The surface covered by the nanobody joined a helical face, where aromatic side chains lay among acidic ones, to a neighboring glutamate-bearing loop. It belonged to a microcin J25-processing protein McjB C-terminal domain-containing protein from Hyphomicrobiales. All structures, and all gains and losses described here, were estimated by computation rather than measured.

Target sequence: MQEFLEALAEIKAEFSAEPPMTDDELVEFATEFRDDLLGGQESKLMCAAVCWPLASYLRFCGVECKCVESDLGSVNHVWIKLADGRALDPNADQFNSEAKRWPAVYLGRRVELHI

Starting nanobody: QVQLQESGGGLVMTGGSLRLSCAVSGRFVFNLIVAWFRQAPGKEREFVSGMDRFRGTTYSADSVKDRFTISRDKTKNTVYLQMNSLKPEDTAVYYCAAKPAGPRYNLRRESEFDYWGQGTQVTVSS

A model of the two together, with the target as the first chain:
């Protein structure tokens, strides 16, 4: 991971002429990134470890975003805030319970995980 | 690390077809630009065709765009170059190259590519 991030930091980037990523592409991108990074391990308690490098890689690819930390009381949760204010959360499923099922990667309006 | 391995080269008659393969392995290979370059004897290495593996967009040199098609196998980390209507001037060593995708794709400039395969010989006889 660190070698990958270091290589990205050495590359001066310019926005592509291609259209911005769609919502479906963003979810797929975050999913592929998360799976490569975690190597099949569960995402529980890994939200900062996934979000920081993912946000950096997304910015390298021209997506304006930043990591945000929300205090949920018993745990701090790190997620990615997009330019339009929506949440991209590659660790939402760590909060799965019998009452609520989250997708592995959540993209949408900010909800109770993103306060 | 990204590693590239070409295969599929060989001898073929003018008008014939070959399919080259580039097997890609390593970390974060989902978001690579993969391109084919070729080098004929006594000439500079030149761009042939390339693609953004994540988004699926492709680019080809004008000299081959009607005859060569780049594609991928969605279930494998493999990129293909289908070469049809081959001519003697297509004789060259063909190289697979890759770089991380970014906001700007310069598929024609070999200096932009970080990873290279060993090359595979294609010979087109008259």

Residues were numbered sequentially along each chain, not by an antibody scheme. Every edit was made in the binder, and each trial was compared with the parent sequence, the best design up to that point.

The first trial combined Phe28Leu in CDR1 with Pro103Ser in CDR3. Phe28 had rested against target Phe33, Asp36 and Leu37, and Pro103 against target Phe15. The pair was computed to be strongly unfavorable. No reliable placement of the binder emerged, so the loss could not be traced to either site.

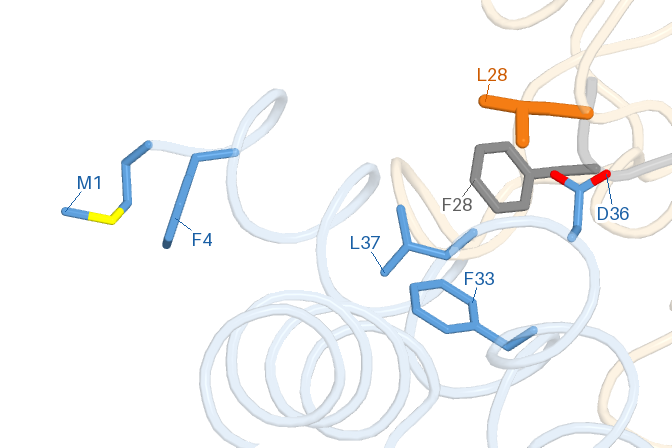
Phe28Leu beside target Phe33, Asp36 and Leu37, with the old side chain gray, the new one orange and target residues blue. Here and below, any dashes link polar atoms that lie close in one sampled model; a bond that most other predictions lack is treated as absent in the text.

The second trial introduced Asn31Ser, Phe54Met and Arg55Ile. Asn31 had hydrogen-bonded to target Tyr57, while in CDR2 Phe54 lay against target Met21, Glu25, Glu28 and Phe29, and Arg55 formed salt bridges to target Glu18 and Glu25. The variant was a far poorer predicted binder. Its position was uncertain, but losing both a ring and a positive charge plausibly suited this aromatic, acidic patch badly.

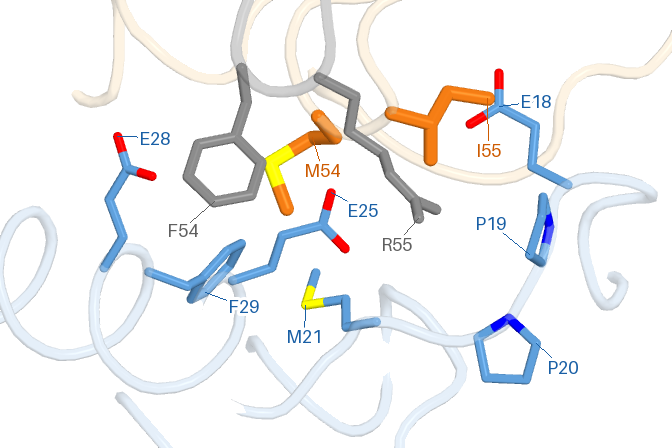
Phe54Met and Arg55Ile, overlaid on the parent pose, near target Glu18, Met21, Glu25 and Phe29.

Asp52Asn, Pro100Lys and Pro103Ser followed. Asp52 had sat close to the like-charged target Glu18, Pro100 had no persistent contact, and Pro103 met target Phe15. These edits were expected to enhance affinity, and the variant became the parent sequence. Asn52 hydrogen-bonded to Glu18, Lys100 and Ser103 brushed the surface around target Phe60, and binder Tyr105 gained a backbone hydrogen bond with target Ser16. Relief of charge repulsion and a less constrained CDR3 were both plausible causes, though no edit was tested alone.

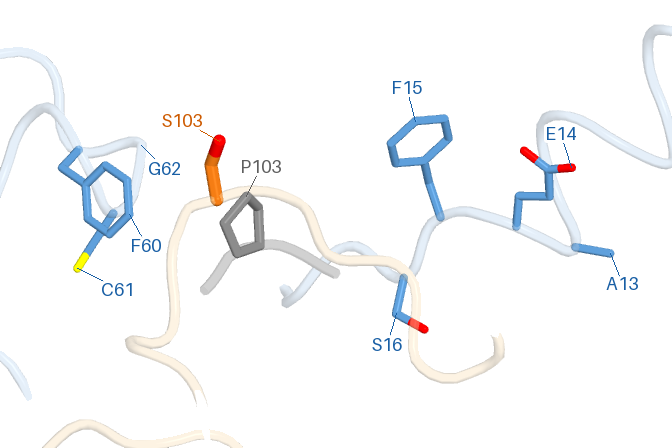
Pro103Ser among target Phe15, Ser16, Phe60 and Cys61.

The fourth trial paired Phe28Pro with Tyr59Asn. Besides its side-chain contacts, Phe28 made a backbone hydrogen bond to target Asp36; Tyr59 leaned on target Ser16. A large reduction in affinity was expected, and the complex could not be modelled with confidence. Proline, which lacks a backbone NH, may have disturbed the bond to Asp36.

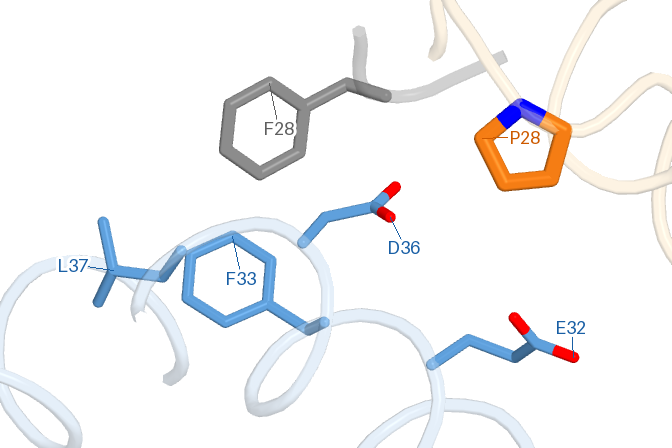
Phe28Pro, superimposed on the parent pose, beside target Phe33, Asp36 and Leu37.

Gly102Ala and Tyr105Phe both altered CDR3. Gly102 had grazed target Phe60 and Cys61, and Tyr105 had contacted target Ser16 and hydrogen-bonded to target Glu18. The combination was computed to be unfavorable. Ala102 reached Phe60 and Phe105 kept the backbone bond, but the hydrogen bond to Glu18 disappeared with the hydroxyl, as did that between binder Asn31 and target Tyr57. These losses apparently outweighed a restored salt bridge from binder Arg55 to Glu18.

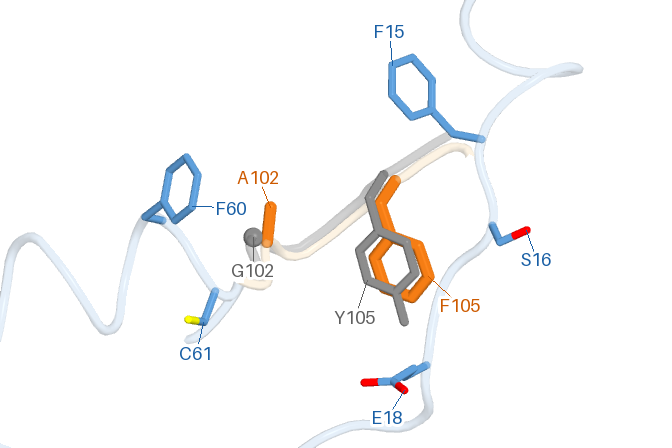
Tyr105Phe and Gly102Ala with target Ser16, Glu18, Phe60 and Cys61.

Next, Phe28Leu was joined by Phe54His, changing the rings that met target Phe33 and Phe29, respectively. This was a much poorer predicted binder, with no dependable pose. The smaller, more polar histidine may have covered target Met21 and Phe29 less well.

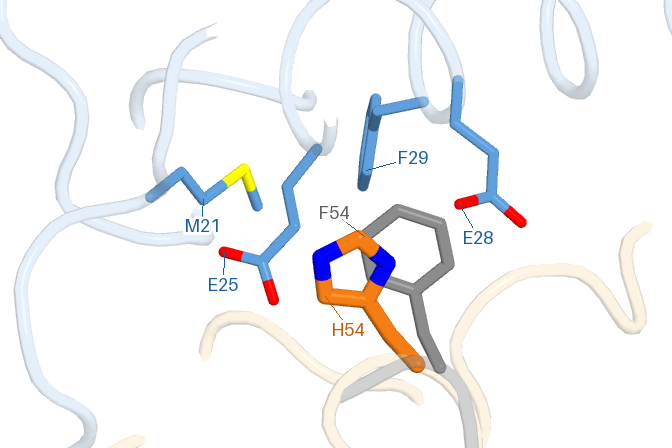
Phe54His, laid over the parent pose, with target Met21, Glu25, Glu28 and Phe29.

In the seventh trial, Phe28Leu accompanied Phe54Tyr and Lys100Ser, altering the same two rings and a lysine that lightly touched target Tyr57 and Phe60. The set was computed to be highly unfavorable. The binding geometry was unresolved, so poor accommodation of a hydroxyl at position 54 remained only one possibility.

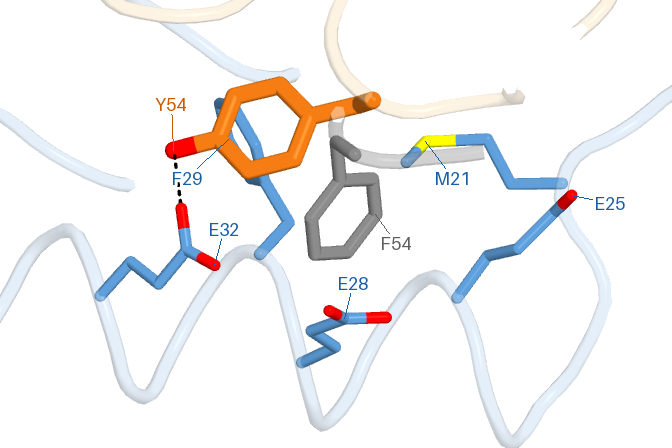
Phe54Tyr near target Met21, Glu25, Glu28, Phe29 and Glu32.

Asn31Gln, Tyr59Phe and Ala101Leu were then tried together. Asn31 had lain against target Phe29 and bonded to target Tyr57, Tyr59 had met target Ser16, and Ala101 had skimmed target Phe60 and Cys61. Affinity was expected to fall sharply. Leu101 gained contact with Cys61 and a backbone bond to Tyr57, but Gln31 lost its hydrogen bond, Phe59 left the target, and binder Arg55 no longer lay against target Met21 and Glu25. The longer side chains may have unseated neighboring contacts.

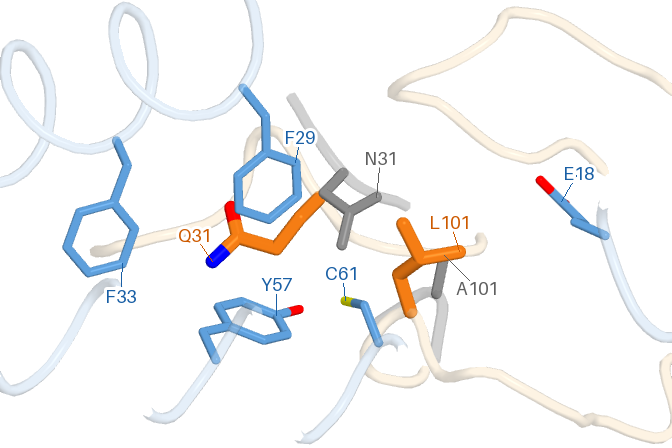
Asn31Gln and Ala101Leu with target Phe29, Phe33, Tyr57 and Cys61.

The ninth trial comprised Phe28Trp, Phe54His and Ala101Leu, at positions facing target Phe33, Phe29 and Phe60, respectively. The result was a far poorer predicted binder that could not be placed reliably. Crowding by tryptophan or leucine was conceivable, as was the loss of the nonpolar ring at position 54.

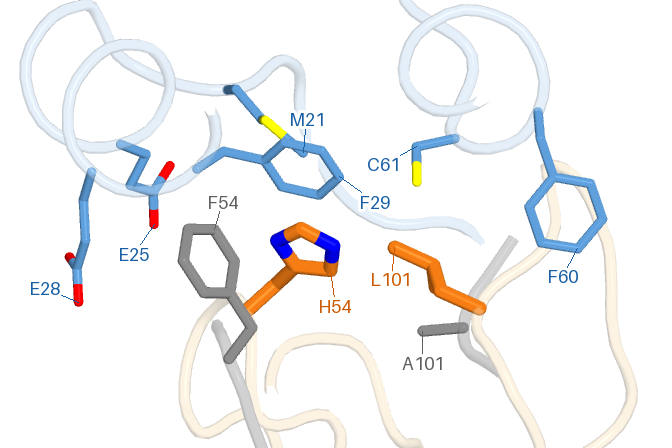
Phe54His and Ala101Leu, overlaid on the parent pose, near target Met21, Phe29, Phe60 and Cys61.

Ser103Pro and Tyr105Pro replaced a serine loosely touching target residues 16–18 and 60–62 and a tyrosine bonded to target Ser16 and Glu18. They were computed to be unfavorable. Pro103 rested against target Cys61, but Pro105 made only glancing contact. Having neither a backbone NH nor a hydroxyl, it could not reproduce the tyrosine's hydrogen bonding, which probably contributed.

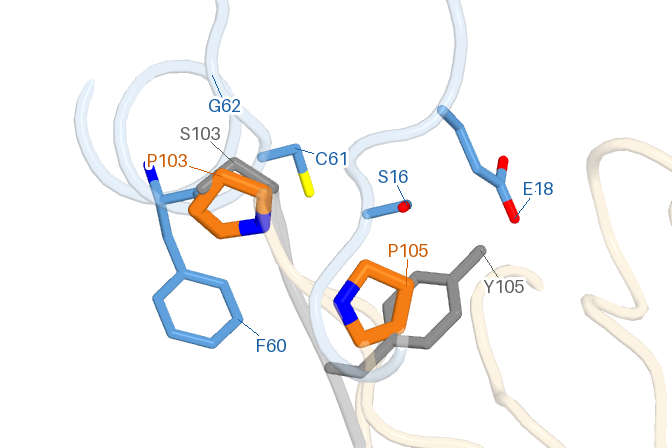
Ser103Pro and Tyr105Pro with target Ser16, Glu18, Phe60 and Cys61.

The eleventh trial paired Phe28Leu with Leu107Ile. Phe28 still lay against target Phe33, Asp36 and Leu37, while Leu107 only brushed target Glu14 and Ser16. The variant was a better predicted binder and became the parent sequence. Leu28 gave up Leu37 but kept the other contacts, including the backbone bond, and Ile107 made no lasting contact. Binder Arg27 gained a salt bridge to Asp36, which may have driven the gain. Leucine was therefore acceptable at position 28 in this setting, suggesting that its earlier losses depended on accompanying edits or background. The contacts did not explain the first trial.

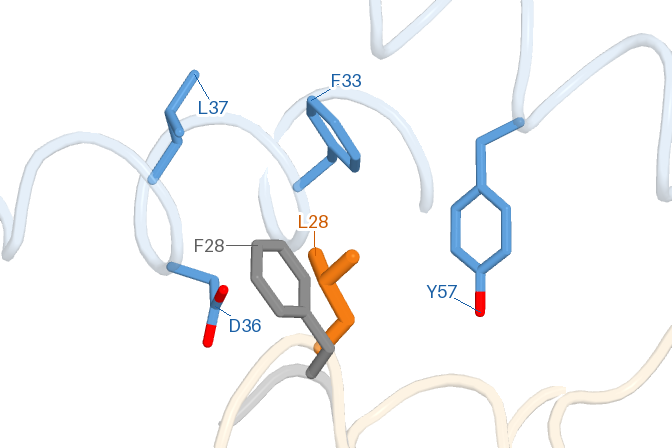
Phe28Leu beside target Phe33, Asp36, Leu37 and Tyr57.

Ser103His and Tyr105Ile came next. In the new parent, Ser103 formed backbone hydrogen bonds with target Glu18 and Phe60, and Tyr105 remained bonded to target Ser16 and Glu18. The edits were expected to reduce affinity. Both new residues kept their backbone bonds to Phe60 and Ser16, respectively, but neither bonded to Glu18. As with Tyr105Phe, poorer hydrogen bonding to this glutamate was a likely cost.

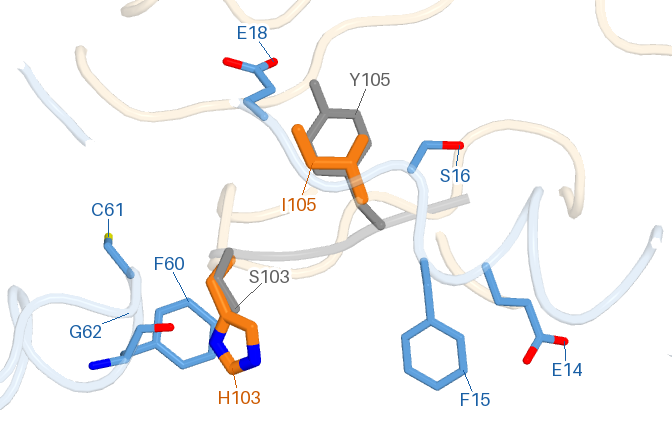
Ser103His and Tyr105Ile among target Ser16, Glu18, Phe60 and Gly62.

The thirteenth trial enlarged two residues through Tyr59Trp and Gly102Arg, the former adjoining target Ser16 and the latter just reaching target Phe60 and Cys61. It produced a poorer predicted binder. Trp59 extended to target Glu18 and Arg102 lay against Phe60, but binder Tyr105 and Arg55 lost close packing with target Glu18 and Glu25, respectively. The added bulk seemed to displace existing contacts.

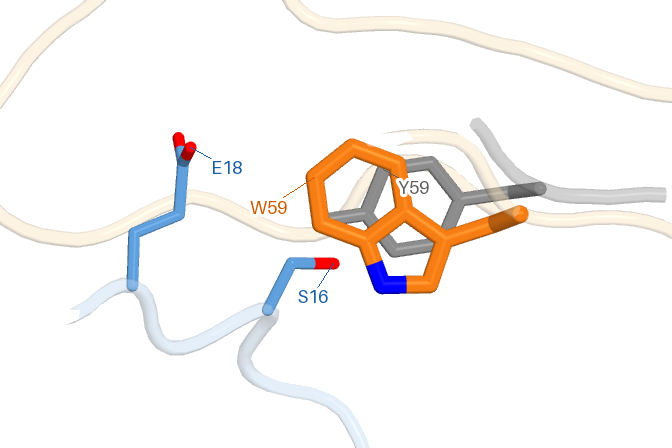
Tyr59Trp next to target Ser16 and Glu18.

Asn52Tyr and Arg109Ser changed the residues that hydrogen-bonded to target Glu18 and formed a salt bridge with target Glu14, respectively. Together they were computed to be strongly unfavorable. No credible pose was obtained, although serine could not have kept the salt bridge and tyrosine may have been too large.

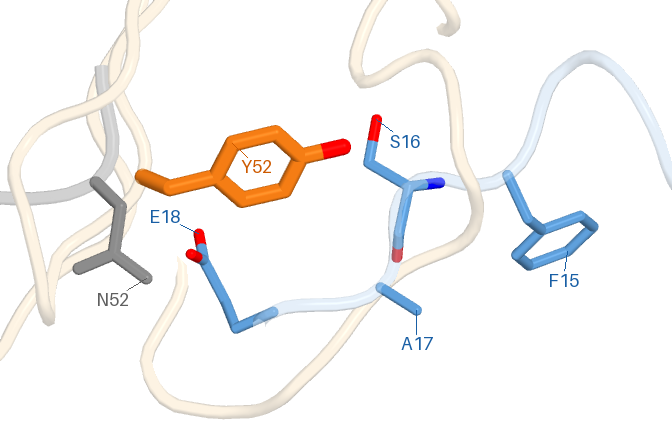
Asn52Tyr, superimposed on the parent pose, near target Ser16, Ala17 and Glu18.

The fifteenth trial combined Phe30Leu, Tyr59Phe and Ser103Glu. Phe30 had nestled among target Phe29, Glu32 and Phe33, Tyr59 against target Ser16, and Ser103 between target Glu18 and Phe60. The edits were expected to reduce affinity greatly, and the arrangement of the complex was uncertain. Lost aromatic packing and a negative charge near Glu18 were both possible causes.

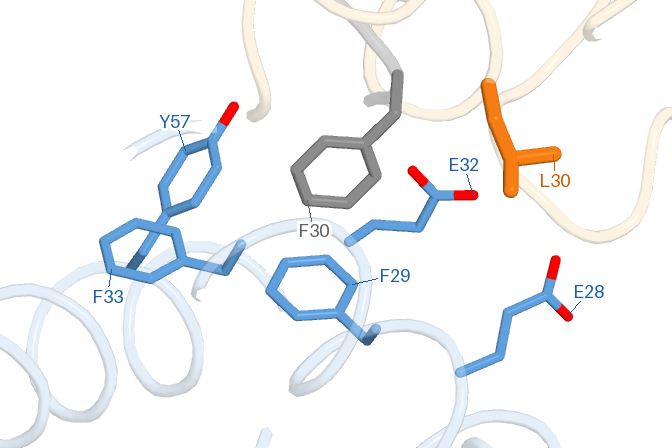
Phe30Leu, laid over the parent pose, with target Phe29, Glu32 and Phe33.

Lys100Pro and Tyr105Gly replaced side chains lying against target Phe60 and against target Ser16 and Glu18, respectively. The variant was a much poorer predicted binder and lacked a trustworthy pose. Glycine left no side chain to engage Glu18, and both edits could have reshaped CDR3.

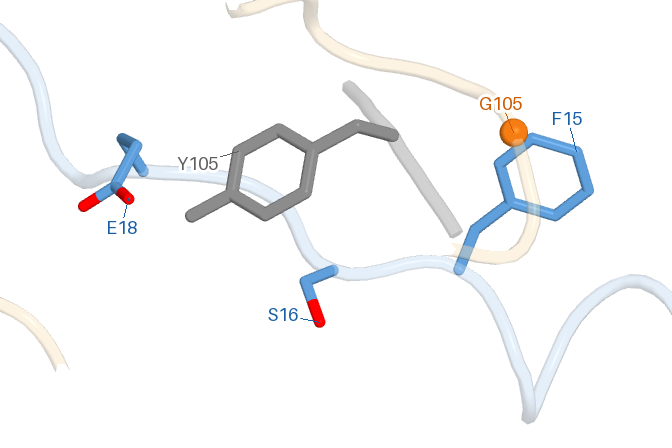
Tyr105Gly, overlaid on the parent pose, beside target Phe15, Ser16 and Glu18.

Asn52Asp, Phe54Trp and Ser103Asn affected two hydrogen-bonding partners of target Glu18 and the ring covering target Met21 and Phe29. This combination was computed to be highly unfavorable. The binder could not be positioned with confidence, but aspartate presumably restored the repulsion with Glu18, and tryptophan may have fitted poorly.

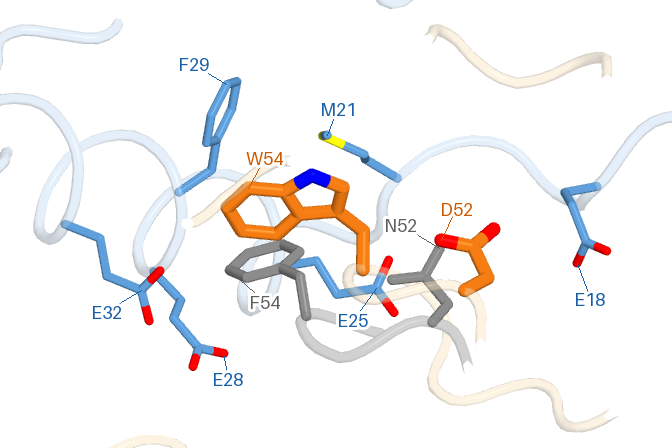
Phe54Trp and Asn52Asp with target Glu18, Met21, Glu25 and Phe29.

The eighteenth trial introduced Ser103Gly and Asn106Gly. Ser103 had linked target Glu18 and Phe60 through its backbone, and Asn106 had bonded to target Glu14 and touched target Phe15. A large loss of affinity was expected. No pose was well supported; the glycines may have loosened CDR3 as well as removing side-chain contacts.

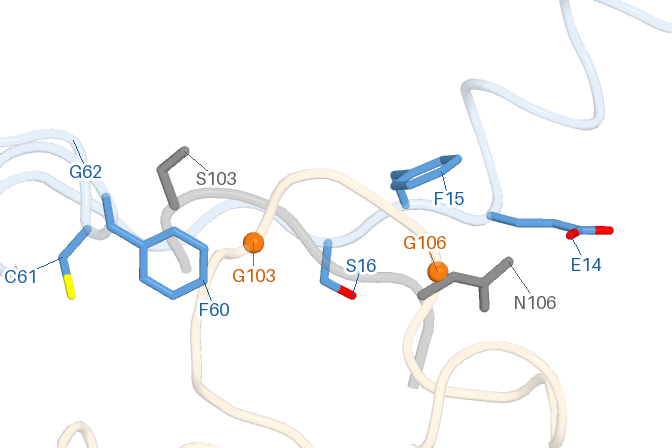
Ser103Gly and Asn106Gly, superimposed on the parent pose, near target Glu14, Phe15, Phe60 and Cys61.

The best design overall was that of the eleventh trial, carrying Phe28Leu, Asp52Asn, Pro100Lys, Pro103Ser and Leu107Ile. It was a far better predicted binder than the starting nanobody, although its interface was modelled with only moderate confidence.

Final nanobody: QVQLQESGGGLVMTGGSLRLSCAVSGRLVFNLIVAWFRQAPGKEREFVSGMNRFRGTTYSADSVKDRFTISRDKTKNTVYLQMNSLKPEDTAVYYCAAKKAGSRYNIRRESEFDYWGQGTQVTVSS

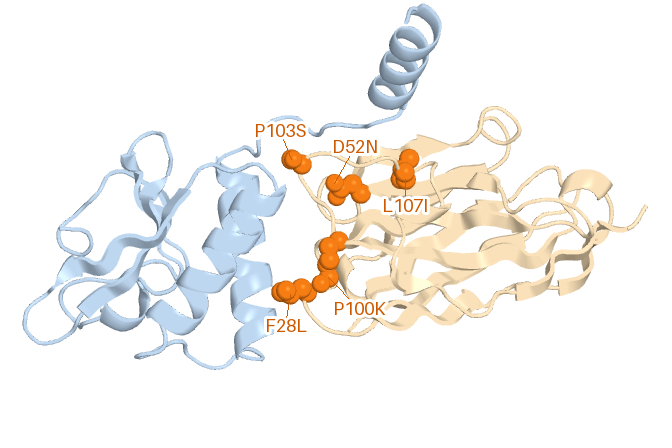
The final complex, with the target pale blue, the binder pale orange and side chains that differ from the start as orange spheres.

On the helical face, the predictions favored nonpolar cover for target Met21, Phe29 and Phe33, supplied by binder Leu28, Phe30 and Phe54, with the short amide of Asn31 bonding to target Tyr57. Every variant that replaced Phe54 fared much worse, though each carried other edits. The surrounding acids were matched by positive charges: binder Arg27, Arg55, Lys74 and Arg109 paired with target Asp36, Glu25, Glu28 and Glu14, respectively.

Along the loop, the predictions favored neutral hydrogen-bond donors around target Glu18, namely binder Asn52, Thr57 and Tyr105, together with backbone bonds from Ser103 and Tyr105 and the contact of Asn106 with target Glu14. With the caution that edits were always tested in groups, they disfavored acidic residues near Glu18, any replacement tried for Tyr59 or Tyr105, added bulk at binder positions 101 and 102, and proline or glycine where the binder's backbone bonded to the target.